# Side-chain changes in a minibinder against a CopY family regulator

The target was a CopY family transcriptional regulator from Acidobacteriota.

Target sequence: MTTSNRQLTDLQQAIVDFIWKAGPSTAEQVRAGLAPKYELKDSTIRTLLRRLEDRDYLTHTVDGKVFVYRASVPPRSLAARSVQQIIERFWSGSAEQFLAGMVDEQVLTPAQIRKLAARVKNRK

Starting binder sequence: DSEEIKFLFLFLKFTLRHLKRQGLLSDEAFKSFTSELEDMMKKVEENEGEEDVEDKFYFGYSKLTDRLFKYVDENNQ

Computed backbone of the complex, before any changes:
Amino acid sequence: MTTSNRQLTDLQQAIVDFIWKAGPSTAEQVRAGLAPKYELKDSTIRTLLRRLEDRDYLTHTVDGKVFVYRASVPPRSLAARSVQQIIERFWSGSAEQFLAGMVDEQVLTPAQIRKLAARVKNRK
Amino acid sequence: DSEEIKFLFLFLKFTLRHLKRQGLLSDEAFKSFTSELEDMMKKVEENEGEEDVEDKFYFGYSKLTDRLFKYVDENNQ
């Protein structure tokens, strides 16, 4: 089972992009903001927003009788998740293999690695 | 912050080189992904101090990574 196919379609990505840039948005605001590149029925946009919320890309609050959607994960957290996935998929889950490779390819010096490691400790 | 964004940039740049050396990226794909990553970093450097510049980088980073995963999946089944 491809349980973790969390990749977004182009349309789903466009919705997330819009809400991230515009901030909290109603379904109508998203539909209007995607036009004319994507011209969607109201029912279609509402279904996509619900699916994105079910997948934890969005959350909503209620403003009167209208749902207001917002990105549920800060952009920084999305980037951190990307790094984690890259290490898992392309570096055999081993940050050590990655760092050794960067030193071997002269992308980072051992001193730069020690400096970064010190910053991580200080962030705790 | 600036150090975190620099790390993310170098991390993905090195990953792209790794994937090319492993045969998972064509020369054309490698150049395309690398150019996009470099453009993202250039925007951060040119707009340092502007509101939401870092969030735009973080979001673009996630989008670029998702497209990279899609490319590898579609071309290496």

All structures and binding effects here were computed, and confirming them would take experiments.

Trial 1. We begin with Leu8Ser, in the binder's first helix, which made predicted binding stronger than that of the starting design. The leucine had only grazed the target's Ala79 and Val83, and the serine made no lasting contact. Neighbouring contacts rearranged: binder Phe11 traded the target's Ile86 and Ile87 for Met102, and binder Tyr61 reached target Val83. The smaller residue may have let its neighbours settle better. This design became the reference.

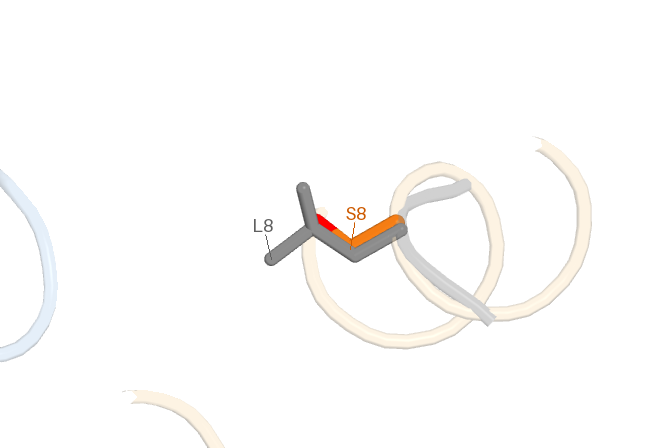
Leu8Ser is shown with the old side chain gray and the new one orange; target residues, blue in other close-ups, are too distant to appear. These views use one predicted model apiece and draw its polar contacts as dashes; a bond that most other predictions lack is treated as absent in the text.

Trial 2. Glu4Ile, near the start of the same helix, weakened predicted binding. The glutamate had formed salt bridges with the target's Arg76, Arg119 and Arg123, whereas isoleucine merely brushed Leu116 and Arg119. A hydrocarbon side chain offers no countercharge to a cluster of arginines, which probably explains the loss.

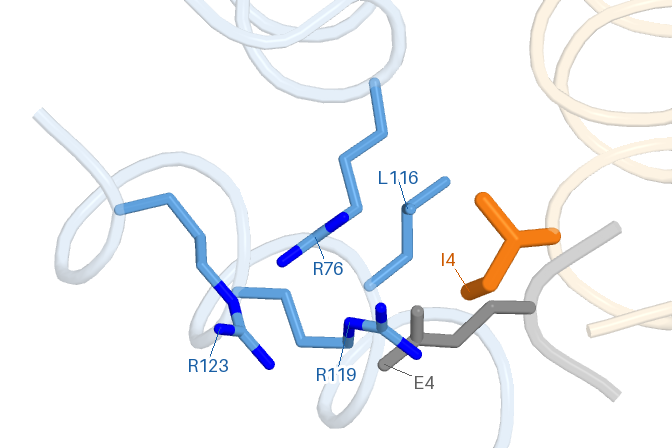
Glu4Ile is shown with target Arg76, Leu116, Arg119 and Arg123.

Trial 3. With Thr65Leu, in the third helix, predicted binding was far weaker. Both side chains rested against the target's Ser82 and Ile86, so the direct contacts do not explain so large a drop. Elsewhere, binder Thr15 lost its packing with target Trp91, and binder Phe59 with target Leu78. Perhaps leucine was too bulky for a closely fitted spot.

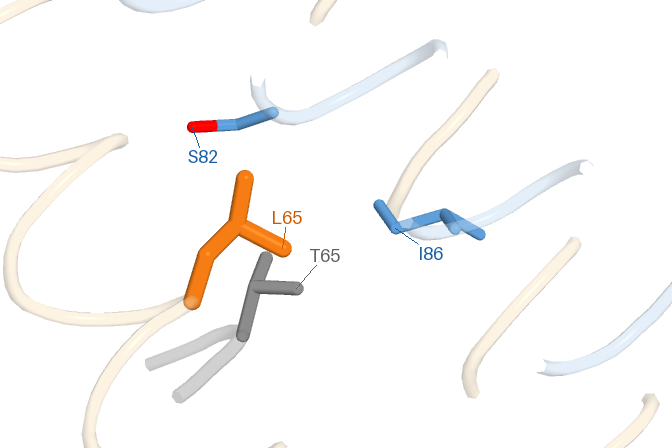
Thr65Leu appears beside target Ser82 and Ile86.

Trial 4. Back in the first helix, Phe11Asn gave weaker predicted binding. The phenylalanine had sat among the target's Val83, Phe98 and Met102. Asparagine still touched Val83 and Phe98, along with Ile86, but the binder shifted on the target. A small polar amide is costly to bury and was probably a poor substitute for the ring in this hydrophobic patch.

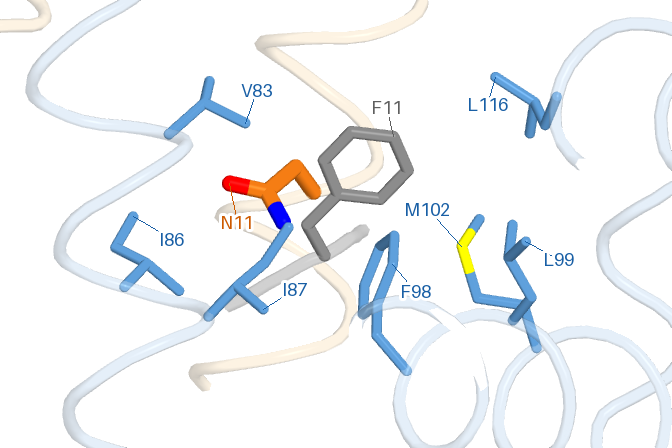
Phe11Asn is shown among target residues including Val83, Ile86, Phe98 and Met102.

Trial 5. Predicted binding also weakened with Asp55Trp, in the third helix. Aspartate had leaned on the target's Pro75, and tryptophan kept that contact while extending to Val16 and Trp20. However, the binder's Phe59 and Ser62 both came away from target Leu78. The large ring may have won its new contacts at the expense of the fit further along the helix.

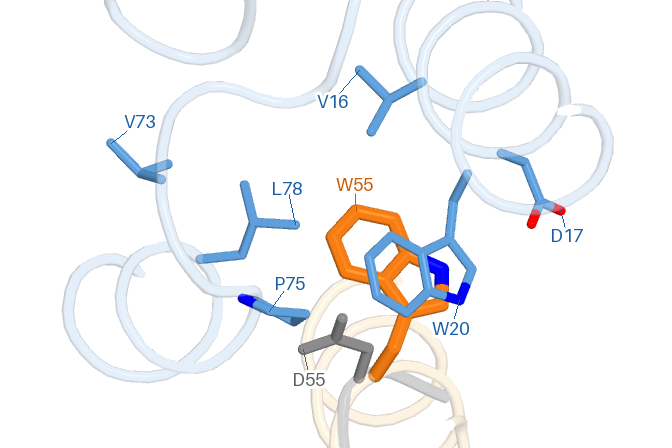
Asp55Trp is shown near target Val16, Trp20, Pro75 and Leu78.

Trial 6. Glu51His left predicted binding about the same, and the reference was kept. Neither side chain at this third-helix position held a consistent contact with the target, which fits the indifference to charge and shape. The salt bridge from binder Glu4 to target Arg123 disappeared without evident cost.

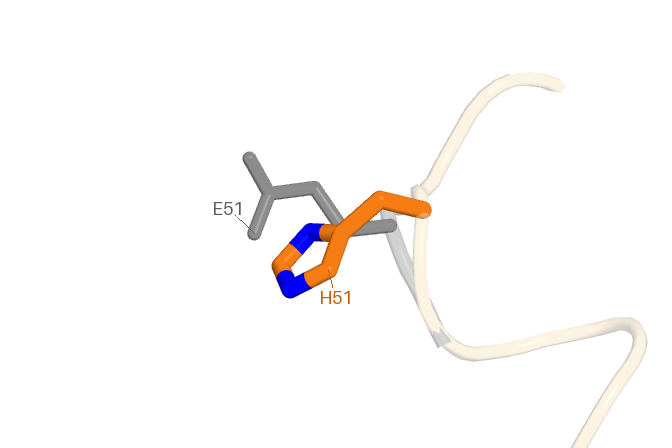
Glu51His is shown with no target residue near enough to draw.

Trial 7. Glu4Asp made no appreciable difference to predicted binding and was not adopted. Although shorter by one carbon, aspartate paired with the same target residues, Arg76, Arg119 and Arg123. Set beside the isoleucine result, this suggests that negative charge mattered more here than exact reach.

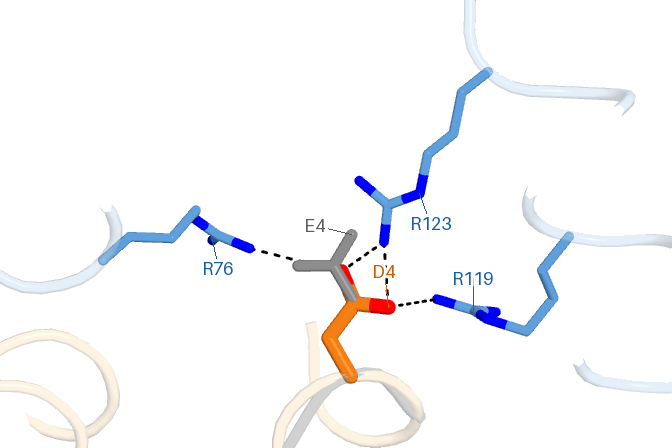
Glu4Asp appears with target Arg76, Arg119 and Arg123.

Trial 8. Ser62Asp, in the third helix, led to weaker predicted binding. Aspartate preserved the serine's contact with target Leu78 and even added a hydrogen bond to target Ser82. One reading is that this bond could not repay the cost of stripping water from a carboxylate next to a leucine.

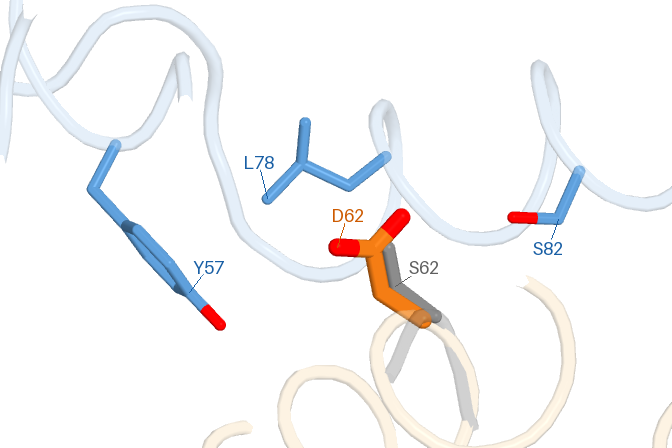
Ser62Asp is shown with target Tyr57, Leu78 and Ser82.

Trial 9. Thr15Tyr, in the first helix, was predicted to bind more weakly than the reference. Threonine had nestled against the target's Ile86 and Trp91, and tyrosine added Phe90. Meanwhile binder Val72 lost its own contact with that phenylalanine, and binder Tyr61 left target Ser82. The larger ring seems to have competed for surface that the third helix already covered.

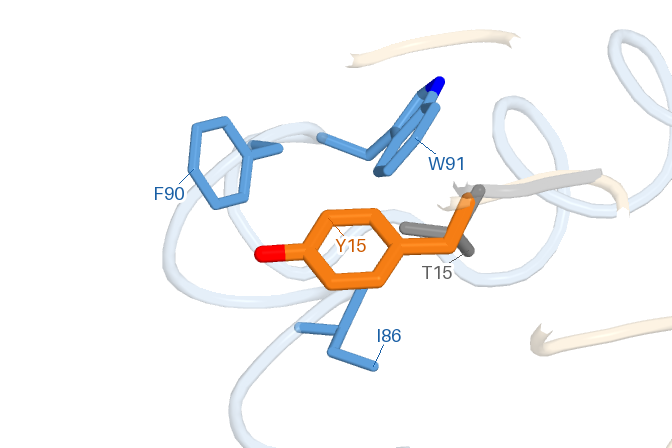
Thr15Tyr appears beside target Ile86, Phe90 and Trp91.

Trial 10. Phe69Leu, late in the third helix, reduced predicted binding strength. The phenylalanine had spanned the target's Gln85, Ile86, Arg89 and Phe90, and leucine retained all of these except Ile86. Being hydrophobic was apparently not enough, and the breadth of the ring may have been needed to cover this stretch of target helix.

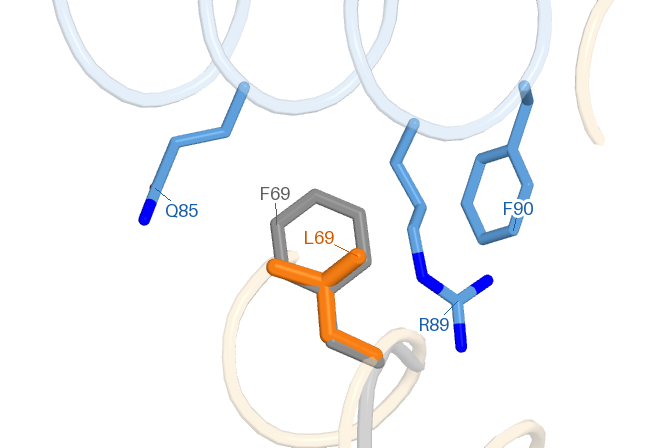
Phe69Leu is shown with target Gln85, Arg89 and Phe90.

Trial 11. Predicted binding became far weaker with Phe11Trp. The variant could not be placed reliably on the target, so there were no new contacts to interpret. A reasonable guess is that the indole was too large for the space among target Val83, Phe98 and Met102. Phenylalanine had now outperformed both a smaller polar residue and a larger aromatic one.

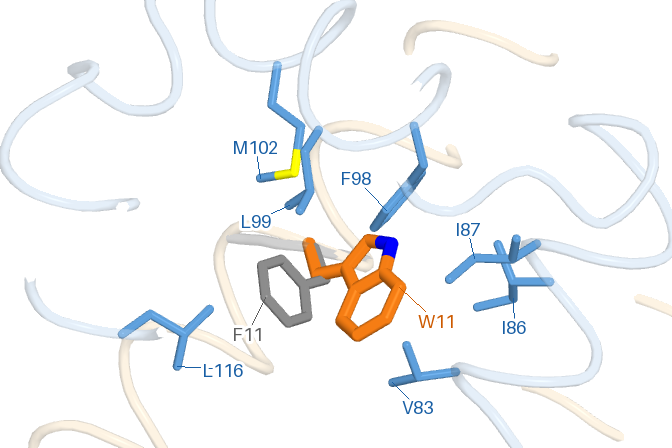
Phe11Trp is overlaid on the reference pose, with target residues including Val83, Phe98 and Met102.

Trial 12. Lys56Ile, in the third helix, weakened predicted binding. Lysine had no persistent partner on the target, and isoleucine only skimmed target Trp20. These contacts leave the result largely unexplained, though exchanging a well-hydrated side chain for a hydrophobic one generally gains little unless the newcomer is buried.

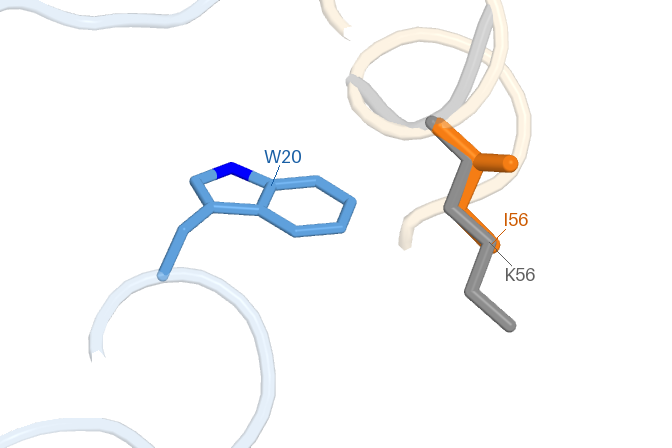
Lys56Ile is shown near target Trp20.

Trial 13. Lys63Phe, further along that helix, strengthened predicted binding. This lysine had also lacked a stable contact, but phenylalanine settled among the target's Thr9, Gln12, Gln13, Val16, Leu52 and Tyr57. Nearby, binder Asp52 gained a salt bridge to target Lys21, and binder Asp55 and Phe59 engaged target Trp20. The ring probably anchored the helix in a partly hydrophobic pocket that had gone unused. The design carrying Leu8Ser/Lys63Phe became the reference.

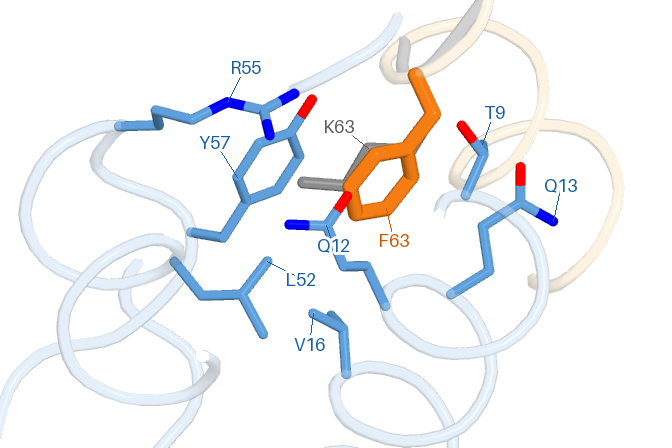
Lys63Phe appears among target residues including Thr9, Gln12, Gln13, Val16, Leu52 and Tyr57.

Trial 14. Against that new reference, Arg67Ser gave weaker predicted binding. The arginine, one turn beyond binder Phe63, had lain against target Thr9 and hydrogen-bonded to it, while serine hardly reached it. A long polar side chain was likely needed to bridge the gap, and a new backbone hydrogen bond between binder Ser62 and target Tyr57 did not compensate.

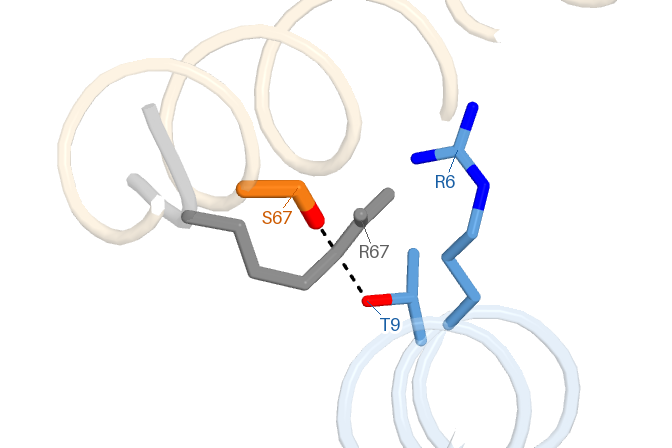
Arg67Ser is shown with target Arg6 and Thr9.

Trial 15. With Phe59Ile, in the third helix, predicted binding grew stronger. Both residues touched the target's Val16, Asp17 and Pro75, but isoleucine gave up Trp20 and Leu78 and picked up Gln13. That exchange alone does not account for the gain. Possibly the compact, branched side chain fitted more comfortably one turn from binder Phe63. The reference now carried Leu8Ser/Phe59Ile/Lys63Phe.

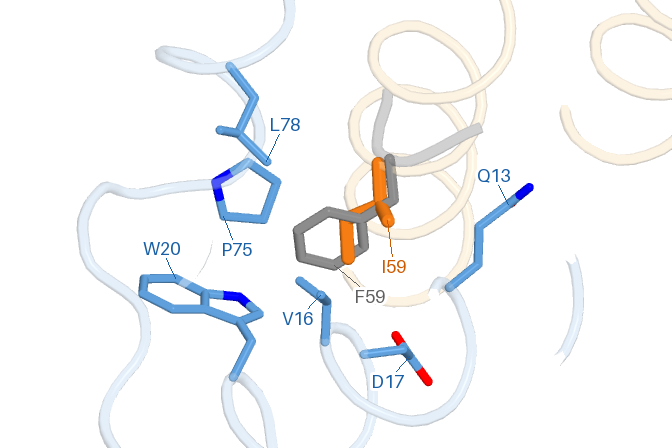
Phe59Ile appears with target Gln13, Val16, Asp17, Trp20, Pro75 and Leu78.

Trial 16. At the same position, Ile59Lys made predicted binding far weaker. Lysine formed a salt bridge with target Asp17 and lay along Val16, Trp20 and Pro75, losing the isoleucine's contact with Gln13. The ion pair looks attractive, but its surroundings were largely nonpolar, and partly burying a charge there probably cost more than the pairing returned.

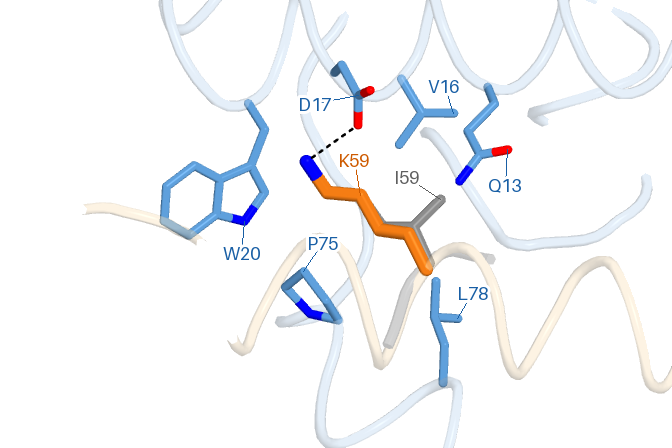
Ile59Lys is shown among target residues including Val16, Asp17, Trp20 and Pro75.

Trial 17. Glu4Asp came up again, now on the updated reference, and predicted binding was essentially unchanged. Glutamate had paired with the target's Arg76 and Arg123 in this model, and aspartate paired with Arg119 as well. The extra salt bridge brought no clear benefit, consistent with either acid satisfying the arginine cluster. Glutamate stayed.

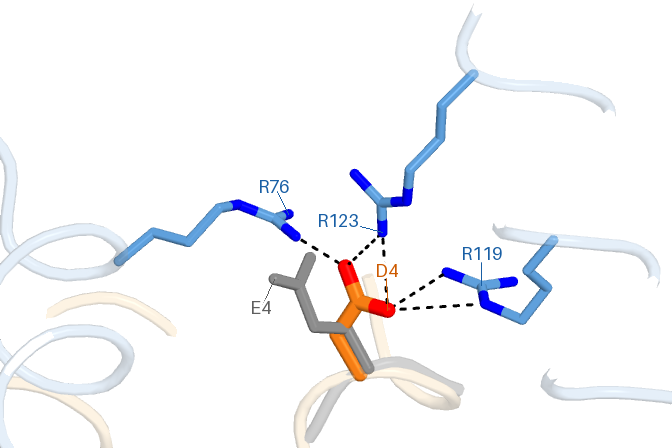
Glu4Asp is shown beside target Arg76, Arg119 and Arg123.

Trial 18. Phe63Tyr produced much weaker predicted binding. Tyrosine still met the target's Thr9, Gln12, Gln13 and Tyr57, but lost Val16 and Leu52, the aliphatic part of the pocket. Since the two side chains differ only by a hydroxyl, that part of the pocket probably had no room or no suitable partner for a polar tip.

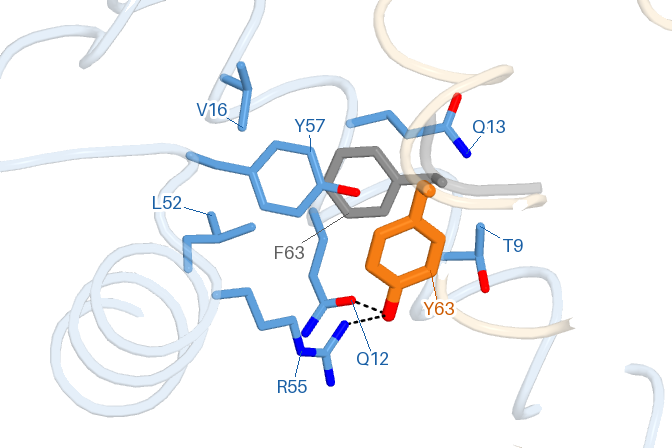
Phe63Tyr appears with target residues including Thr9, Gln13, Val16, Leu52 and Tyr57.

Trial 19. Predicted binding was also far weaker with Phe63Arg. Arginine kept none of the phenylalanine's pocket contacts and ended up near target Lys21, another positive charge. Binder Asp52 lost its salt bridge to that lysine, and binder Asp55 its hydrogen bond to target Trp20. Both had arrived with the phenylalanine, supporting the idea that the ring held this part of the helix in place.

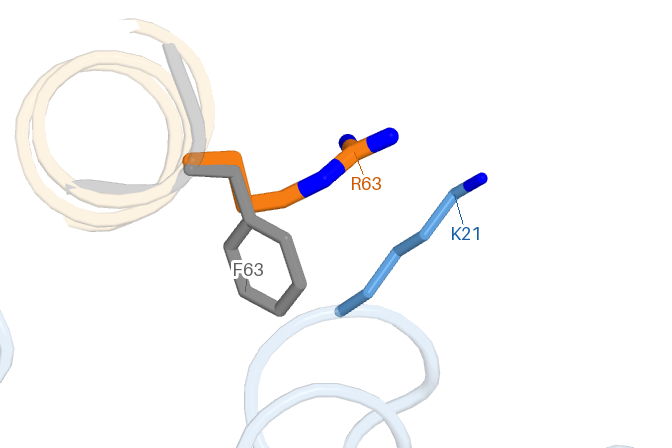
Phe63Arg is shown with target Lys21.

The best design overall therefore carried Leu8Ser/Phe59Ile/Lys63Phe. Its predicted binding was far stronger than that of the starting design, and its interface was modelled with confidence.

Final binder sequence: DSEEIKFSFLFLKFTLRHLKRQGLLSDEAFKSFTSELEDMMKKVEENEGEEDVEDKFYIGYSFLTDRLFKYVDENNQ

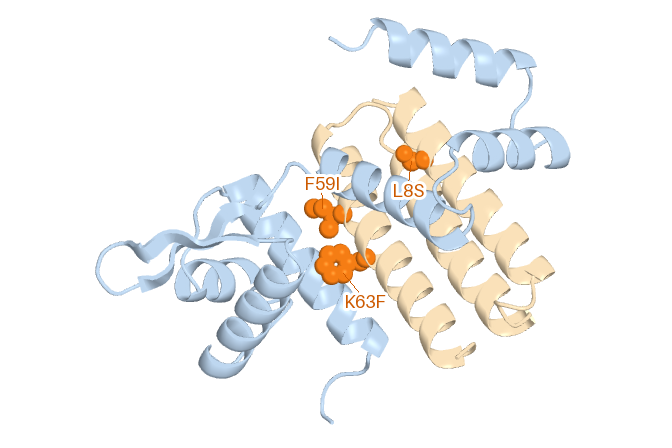
The final complex is shown with the target pale blue, the binder pale orange and the side chains from Leu8Ser/Phe59Ile/Lys63Phe as orange spheres.

So what did this target want from a binder? The predictions favored closely sized hydrophobic side chains on the first and third helices. Phenylalanine was preferred at binder position 11, against target Val83, Phe98 and Met102; at position 63, reaching target Val16 and Leu52; and at position 69, across target Ile86 and Phe90. Isoleucine did best of the residues tried at 59. Around these anchors, small side chains were favored in the binder: serine at 8 and 62, and threonine at 15 and 65. Binder Phe7, Phe14, Tyr58 and Tyr61 also lined the modelled interface, although no trial tested them.

Among the polar contacts, the predictions favored either acid at binder position 4, facing the target's arginines, and arginine over serine at 67, beside target Thr9. They argued against extra bulk at binder positions 11, 15, 55 and 65, isoleucine at 56, a charge at 59 or 62, and a polar or charged tip at 63. An added contact, hydrogen bond or salt bridge was often not enough to strengthen predicted binding, and the side chain's size and polarity apparently had to suit its surroundings as well.